# Fitting a helical minibinder to the acidic loops of an archaeal triphosphatase

A proline set among acidic residues in a surface loop was the most distinctive feature of this site. The target was the probable inosine/xanthosine triphosphatase of Methanobacterium lacus, and the binder was a helical miniprotein of 71 residues. All structures and binding effects described here were computed, and none was measured.

Target sequence: MKVVVGSKNPVKVNAARNVLKRIYNDLTVHSLNVDSEIPDQPFGLDQTIEGAVNRAKNAFSDEFDLSVGIESGLIEVPQTLTGYIDIQWCAIFDGNLITIGASSGFEYPPTVIKRVMEGFEVGDVMDEVTGVDDLGQKKGAVSHLSHDMLNRTENTEECVLTAMIPRMNEKVYGFK

Starting binder: MSIEEEIYANLSSKEFLKDYNDFYKKYYKRLLEAGYSKEEAKAILKMIKRALLGKDHEALEEVEEIFKKIE

Co-folded model of the target and the binder:
């Protein structure tokens, strides 16, 4: 099994490796920096999923069995404190079929959402508020805000695993 | 101003952000055709987004100059 992740972010690459090694005995994982073809701060479900799918498709070539695209975005959710939940979306592509999964989600602080509405990215705002450079390359906002009770890599693994569910049950899902 | 009132004051920002993807794709292509690198084009588009949402008059002047160059 040869897999390519459409990102060089070590959190995304490690999350994909950690999930897929539990499913496949003979696994190699590659990474490739690709363009999502969407804005840096994905906003809304359609835009966020488009970015994940684009990363998977843009990373894919015939040398790989699967490609993985992961994007985070703010999804509008009623009856929340801010109106928005951050969810990671994973697209897995095999050259023919796309399967989609999602992580658990959480709200950013209202002050962070205000800055996003002014045109900034959650990652940059969180770096500024915490004083931690490149927080998104390290433990991430979810680990910081959960007081290390939810690890960012584990949160990212959730969207990879859930994207694999149809491929682990192909007969029941009716595509084999 | 309450947190809720502040969020409601940005409703036009929400509508802009929903539509921004189509704007982004169109002008990303035009900036590349004008000779900007991918990194430069993405930085310009980020500046445009912030100028329009944040009411930054200095940034809006820079945006207008860039669009005059790519006409």
């Amino acid at each position: 099994m040869k897999v390519v992740v459409g990102s060089k972010n070590p959190v995304k690459v490690n999350a994909a490796r950690n999930v897929l090694k539990r499913i496949y005995n003979d696994l190699t994982v590659h990474s490739l920096n690709v363009d999502s073809e969407i804005p840096d701060q994905p906003f809304g479900l359609d835009q966020t999923i488009e970015g994940a799918v684009n990363r998977a498709k843009n990373a894919f070539s015939d040398e790989f069995d699967l490609s993985v695209g992961i994007e985070s975005g703010l999804i509008e959710v009623p009856q929340t404190l801010t109106g928005y939940i951050d969810i990671q979306w994973c697209a897995i592509f095999d050259g023919n079929l796309i399967t989609i999964g999602a992580s658990s989600g959480f709200e950013y602080p209202p002050t962070v959402i205000k800055r996003v509405m002014e045109g900034f990215e959650v990652g940059d705002v969180m770096d500024e508020v915490t004083g931690v450079d490149d927080l998104g390359q390290k433990k991430g906002a979810v680990s910081h805000l959960s007081h290390d009770m939810l690890n960012r890599t584990e949160n990212t693994e959730e969207c990879v695993l859930t994207a694999m569910i149809p491929r682990m049950n192909e007969k029941v899902y009716g595509f084999k | 101003m309450s947190i809720e009132e502040e969020i409601y004051a940005n409703l036009s920002s929400k509508e802009f952000l929903k539509d921004y993807n189509d704007f982004y794709k169109k002008y990303y292509k035009r900036l590349l055709e004008a000779g900007y690198s991918k990194e430069e084009a993405k930085a310009i588009l980020k500046m445009i987004k912030r100028a329009l949402l944040g009411k930054d008059h200095e940034a809006l002047e820079e945006v207008e100059e860039i669009f005059k160059k790519i006409e």

Binder helix 2 initially lay against target I38, P39 and F43, while helix 3 ran past target D35 and D40 to the stretch from E118 to E121. Every substitution was in the binder, and each mutant was compared with the parent sequence, meaning the best design up to that point.

## Helix 2 and the proline loop

The first mutant was N10Y/N21M/G54S. Binder N21 had rested on target P39 and Q47 and hydrogen bonded to target E50. Binder G54 only grazed target E118, and N10 had no lasting contact. With these substitutions in place, the binder was predicted to underperform the parent sequence, which was retained. The mutant could not be placed reliably on the target, so there were no contacts to explain the decline.

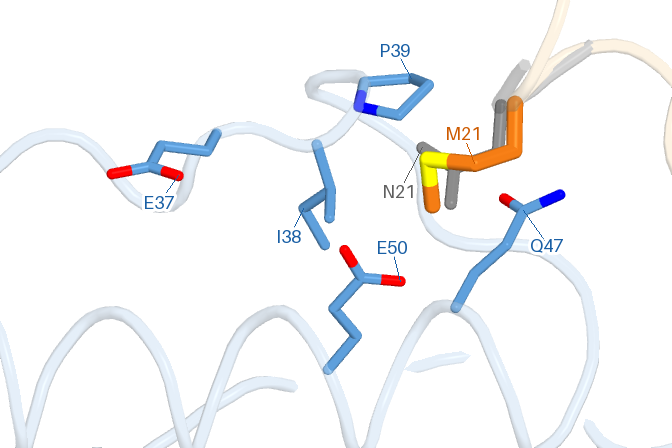
N21M is shown near target I38, P39, Q47 and E50, with the old side chain in gray, the new one in orange and target residues in blue. Throughout, dashed lines are the polar contacts of just the one model drawn; the text goes by what most predictions agree on, which may be fewer bonds.

E15D/N21F/Y24W/G54A changed N21 and G54 again, along with Y24, which lay on target I38 and P39, and E15, which had no stable partner on the target. This set was predicted to favor binding and became the parent sequence. Binder F21 packed against target I38, P39, Q47 and E50, and W24 extended the old tyrosine's reach to target E37. Elsewhere, binder K38 met target D35 and binder K46 paired with target E121, while binder S13 and K14 let go of target M117 and E76. Broader aromatic cover of the loop plausibly outweighed the lost polar bonds, though no substitution was tested alone.

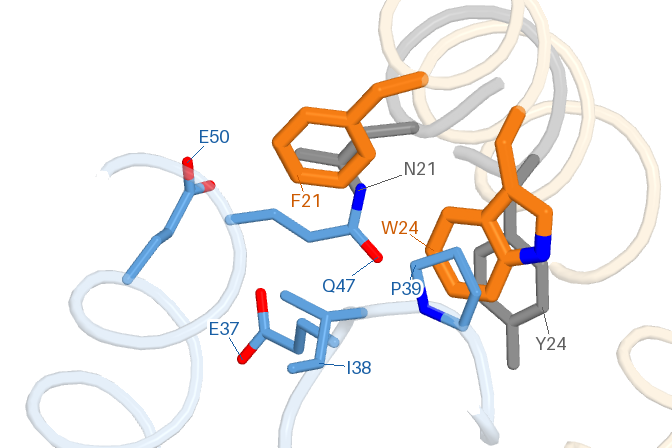
N21F and Y24W are shown with target E37, I38, P39, Q47 and E50.

L17V/K42L/K46Y replaced a leucine that touched target F43 and M117, plus the lysines that formed salt bridges to target D35 (from K42) and to target D40 and E121 (from K46). The predicted effect on affinity was strongly detrimental, and the mutant was dropped. No dependable binding arrangement emerged. Removing positive charge opposite an acidic surface was a likely cause, although the shorter valine may also have contributed.

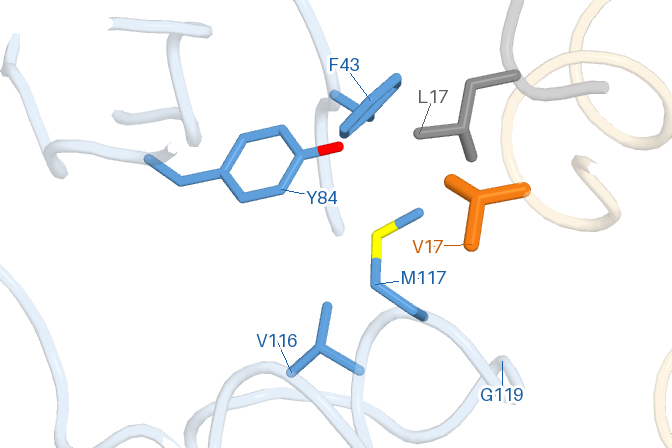
L17V is shown with nearby target residues, including F43, Y84 and M117.

## Helix 3 and the margins of the interface

I48L altered a helix 3 residue with no persistent target contact. In this variant, modelled recognition of the target was poorer, so isoleucine stayed. Leucine did not engage the target either, leaving the result unexplained by contacts. A change in the binder's own packing was one possibility.

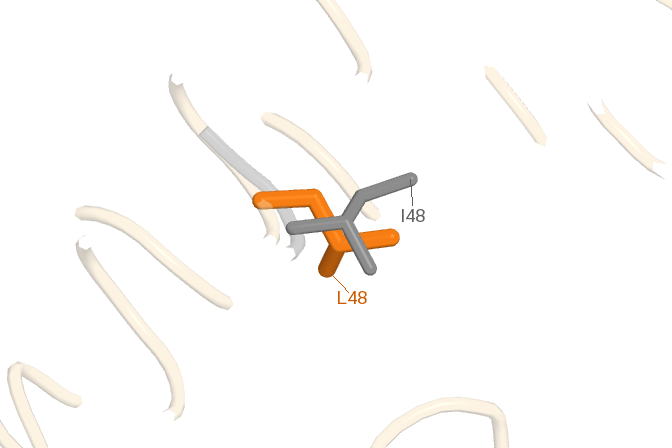
I48L is shown with no target residue close enough to be drawn.

K38V replaced a lysine that leaned on target D35 without forming a salt bridge. When it was applied, predicted binding went up, and it was carried forward. Valine kept the contact with target D35, and binder K42 gained a hydrogen bond to target S36. Position 38 apparently did not need a charge, and the benefit may have come from letting K42, one helical turn away, settle against the loop.

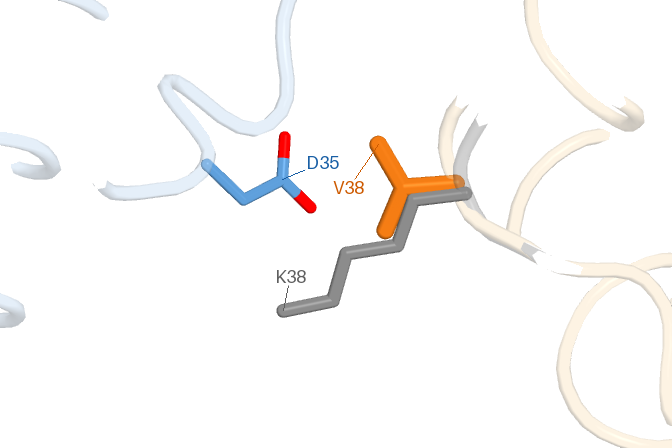
K38V is shown beside target D35.

Next came L17F/H57F/F67L. In this parent sequence L17 touched only target F43, while H57 and F67 in helix 4 had no regular contact with the target. Basically, the combination pushed predicted binding upward, and all three substitutions were kept. Binder F17 reached both F43 and M117 of the target, and binder K49 came to rest on target G119. The larger ring seemed suited to spanning those hydrophobic side chains, but this mutant could not separate its effect from the helix 4 changes.

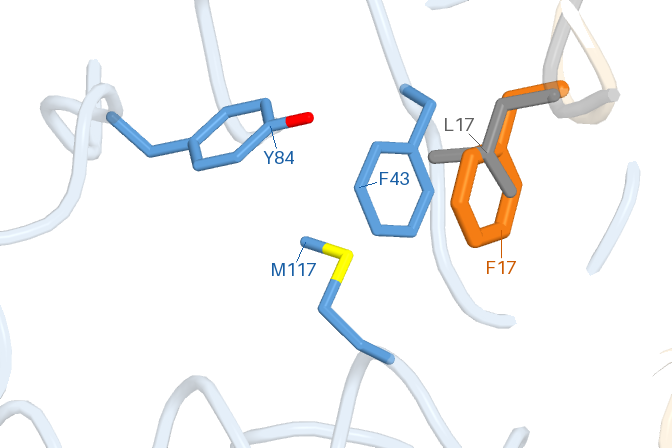
L17F is shown with target F43, Y84 and M117.

N10L/L60I/E64Y changed residues in helices 1 and 4, none of which consistently touched the target. With these in place, the binder was predicted to outperform the parent sequence and so replaced it. The new side chains also stayed off the target, but binder R50 regained a salt bridge to target E121 that had been present at the start. An indirect effect on the helical bundle was conceivable, though the contacts did not reveal which substitution mattered.

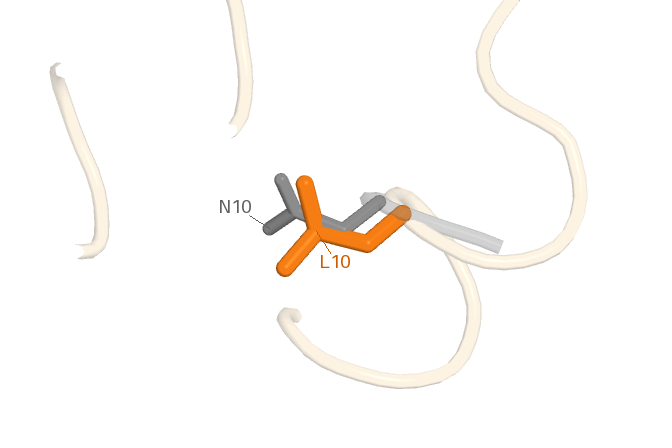
N10L is shown without target residues, as none lay close enough to draw.

## The aromatic face and the basic residues beside it

F21L/K42N/L53A involved both contact helices. F21 had covered target I38, P39 and Q47, and L53 had lain against target E118. K42 had formed salt bridges to target D35 and D40, with hydrogen bonds to target S36 and the backbone of I38. These substitutions within the binding region were predicted to disfavor binding strongly and were discarded.

Binder L21 no longer reached target I38, and N42 merely brushed target D40, although A53 still touched target E118. New salt bridges from binder K49 and R50 to target E121 and D124 did not compensate. Losing the lysine's polar network along with the ring's coverage probably explained the drop, in unknown proportions.

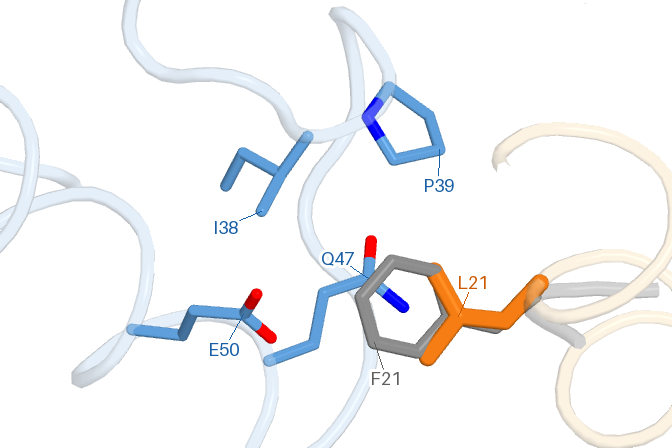
F21L is shown with target I38, P39, Q47 and E50.

R50G removed an arginine that packed along target G119 and F120, hydrogen bonded to the G119 backbone and paired with target E121. The expected effect on affinity was detrimental, so arginine remained. Glycine held none of those contacts. Binder K46 also traded target D40 for D124, and binder K49 lost its hydrogen bond to target G119. The arginine appeared to help position its neighbors as well as grip the loop itself.

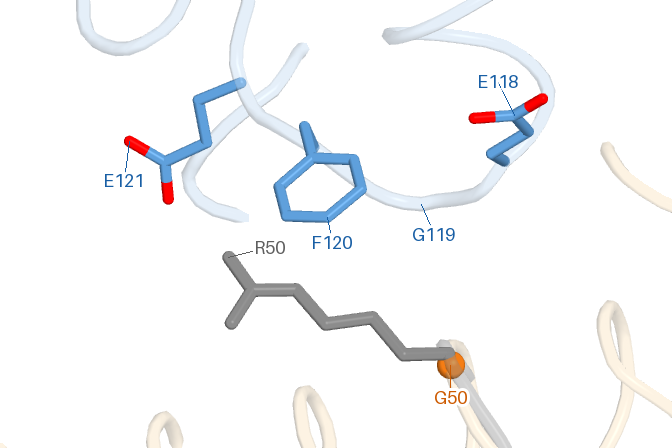
R50G is shown with target E118, G119, F120 and E121.

F21T/D22P/W24Y/I48L replaced the rings over the proline loop, F21 on target I38, P39 and Q47, and W24 on target E37, I38 and P39. Binder D22 and I48 had no sustained target contact. In this variant, predicted recognition was much poorer, and the parent sequence stood.

Binder T21 hydrogen bonded to target Q47 but lost the ring's packing. Binder Y24 stayed on target I38 and P39 and bonded to the I38 backbone, giving up target E37. The new hydrogen bonds probably could not repay the lost nonpolar contact. However, proline may also have distorted helix 2, and I48L had already been unfavorable alone.

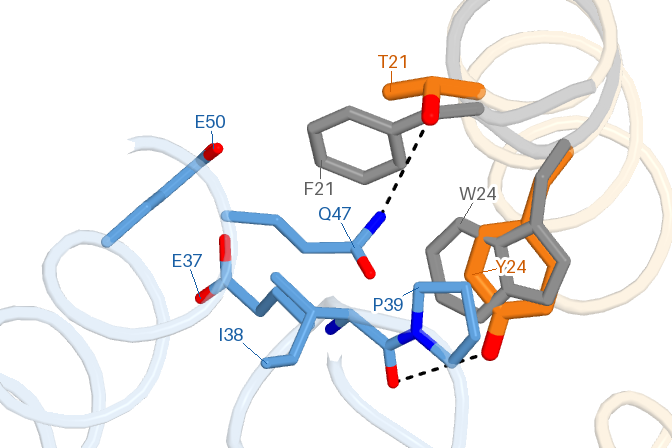
W24Y and F21T are shown with target E37, I38, P39, Q47 and E50.

W24F/V38R/I70V changed the same tryptophan, the valine on target D35, and an isoleucine outside the interface. When these were applied, computed binding stayed about flat, and the parent sequence was kept. Binder F24 held target I38 and P39 but not E37, and R38 still rested on target D35. Binder Y20 and Y28 picked up packing on target P39 and D35, respectively, and binder K49 paired with target E121. A smaller ring at 24 and a positive charge at 38 therefore seemed tolerable, unless gains and losses had cancelled.

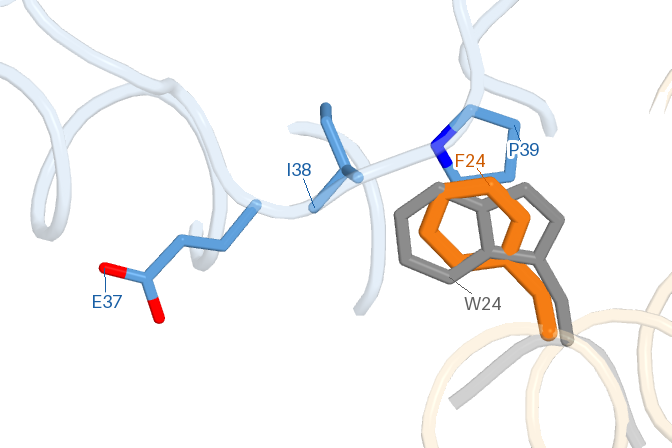
W24F is shown with target E37, I38 and P39.

F21V/K25E/V38L/K46R again altered the ring on target P39 and the valine on target D35. It also changed K25, which skimmed target E50, and K46, which packed against and formed salt bridges with target D40 and E121. Basically, this set pushed predicted binding sharply downward, and it was not adopted.

Binder V21 scarcely reached target Q47, and E25 put a negative charge near target E50. Binder R46 held target D40 but lost E121. Although L38 still touched target D35, binder K42 lost its hydrogen bonds to the loop. Reduced packing and charge repulsion were both plausible causes.

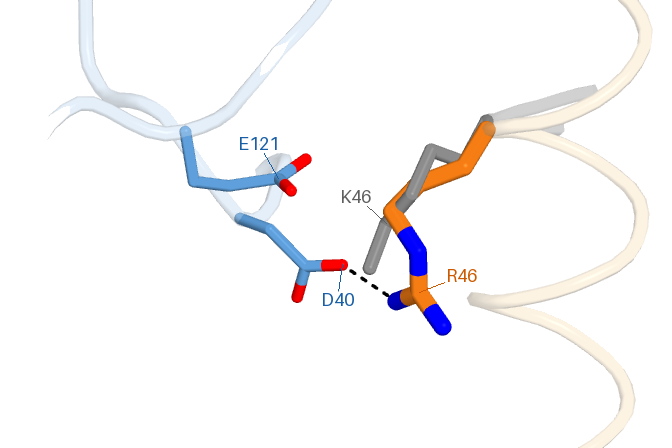
K46R is shown with target D40 and E121.

## Around target F43 and the stretch from M117 to E121

F17L restored the original leucine where phenylalanine had spanned target F43 and M117. With it in place, the binder was predicted to underperform the parent sequence, so F17 stayed. Leucine touched only target F43. Binder K49 also lost its hold on target G119, and binder K46 stopped packing on target E121. This reversal isolated position 17 and suggested that the ring's reach had contributed to the earlier gain from L17F/H57F/F67L.

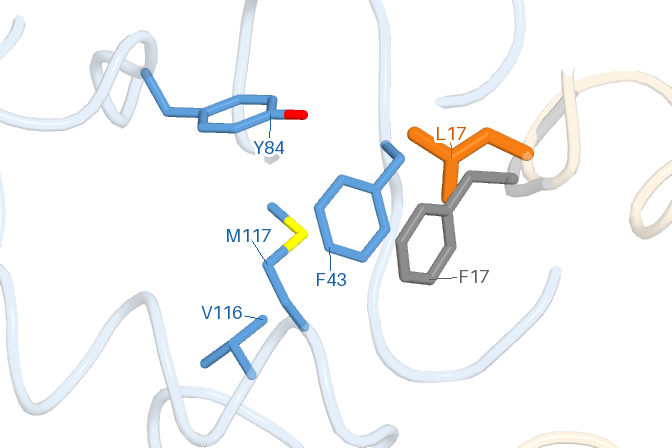
F17L is shown with target F43, Y84, V116 and M117.

L53G removed the side chain that lay against target E118. This substitution in the binding region strongly disfavored modelled binding and was rejected. Glycine made only glancing contact with target E118, binder K49 lost its hydrogen bond to target G119, and binder R50 lost its salt bridge to target E121. Leucine probably helped seat this end of helix 3, and glycine's flexibility may have added to the cost.

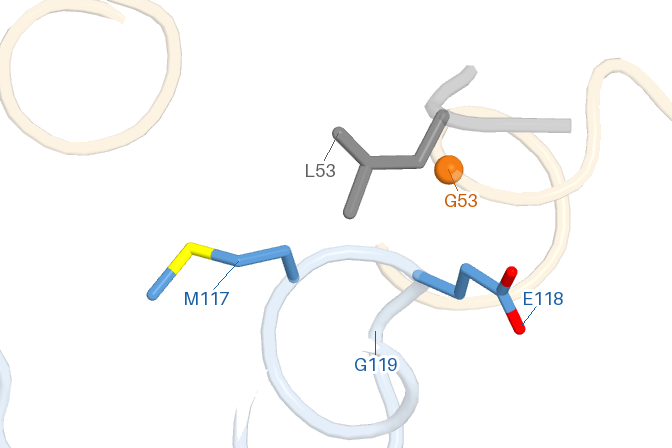
L53G is shown with target M117, E118 and G119.

R50P replaced the arginine that engaged target G119, F120 and E121. Its predicted effect on affinity was detrimental, leaving the parent sequence unchanged. Proline still packed on target G119 and F120 but offered neither the hydrogen bond nor the salt bridge. As with R50G, binder K46 moved from target D40 to D124, and binder K49 lost its backbone hydrogen bond. Packing alone seemed insufficient here, though proline could also have strained the helix.

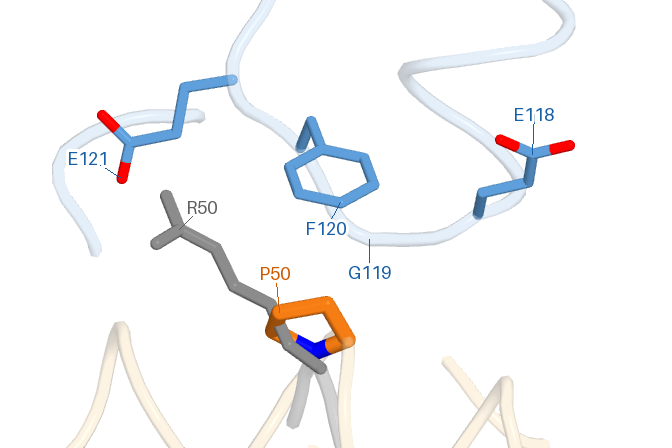
R50P is shown with target E118, G119, F120 and E121.

K46R/R50Q/L53A changed the lysine between target D40 and E121, the arginine along target G119 to E121, and the leucine on target E118. In this variant, recognition was expected to be poorer, and it was not carried forward. Much of the interface survived: R46 kept its salt bridges, Q50 kept the packing and backbone hydrogen bond, and A53 still met target E118. However, neutral glutamine could not form a salt bridge with target E121, R46 lacked the lysine's packing, and binder K49 lost its hydrogen bond to target G119. The missing charge at 50 fitted the glycine and proline results, without being isolated here.

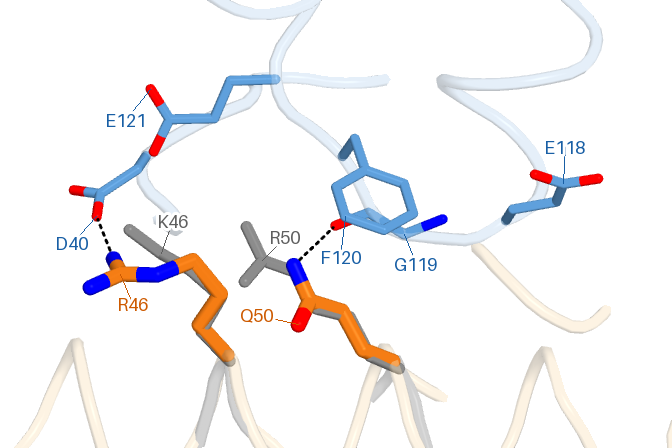
R50Q and K46R are shown with target D40 and E118 through E121.

L53D put an aspartate in place of the leucine resting on target E118. When it was applied, predicted binding went far down, and leucine was retained. Aspartate still touched target E118, but binder K49 came away from target G119 and binder K46 no longer packed on target E121. A short, negative side chain probably suited this acidic patch badly. Together with L53G, the result pointed to a preference for nonpolar bulk, even against a glutamate.

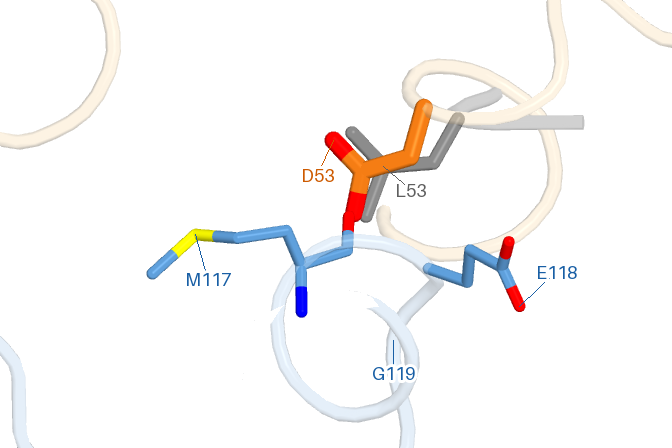
L53D is shown with target M117, E118 and G119.

## The interface as a whole

The best design was the parent sequence established by N10L/L60I/E64Y, which also carried E15D/N21F/Y24W/G54A, K38V and L17F/H57F/F67L. It was predicted to bind far better than the starting binder, and its interface was modelled with confidence.

Final binder: MSIEEEIYALLSSKDFFKDYFDFWKKYYKRLLEAGYSVEEAKAILKMIKRALLAKDFEAIEEVYEILKKIE

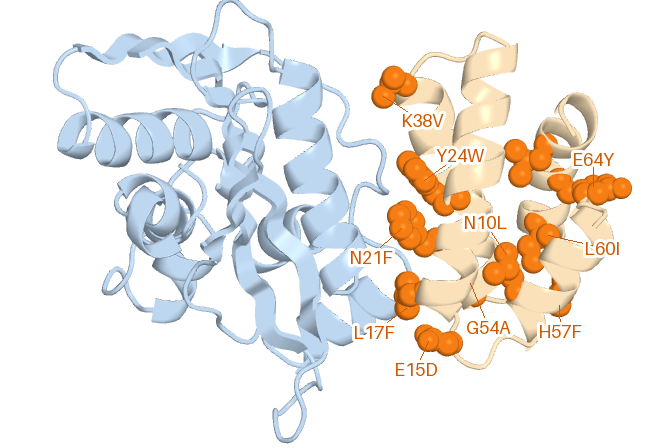
The final complex is shown with the target in pale blue, the binder in pale orange and the side chains that differ from the start as orange spheres.

On binder helix 2, the predictions favored an aromatic face: F17 across target F43 and M117, F21 over target I38, P39 and Q47, and a ring at 24 on the proline loop. Tryptophan filled that last position, although phenylalanine appeared tolerable in one combination. At the edge, binder Y28 hydrogen bonded to target D35, and valine was preferred to lysine at binder position 38.

On helix 3, they favored long, positive side chains facing the target's acids and backbone. Binder K42 engaged target D35, S36, I38 and D40, binder K46 linked target D40 and E121, and binder K49 and R50 held target G119, with R50 also pairing with target E121. Binder L53 supplied nonpolar bulk against target E118.

The predictions argued against glycine or aspartate at binder position 53, replacing R50, or shrinking F17. Mutants that put a smaller residue in place of F21, removed K42 or set an acid near target E50 also fared badly, though always with other changes present. Even positions off the interface called for care, since the conservative I48L was enough to lower predicted binding.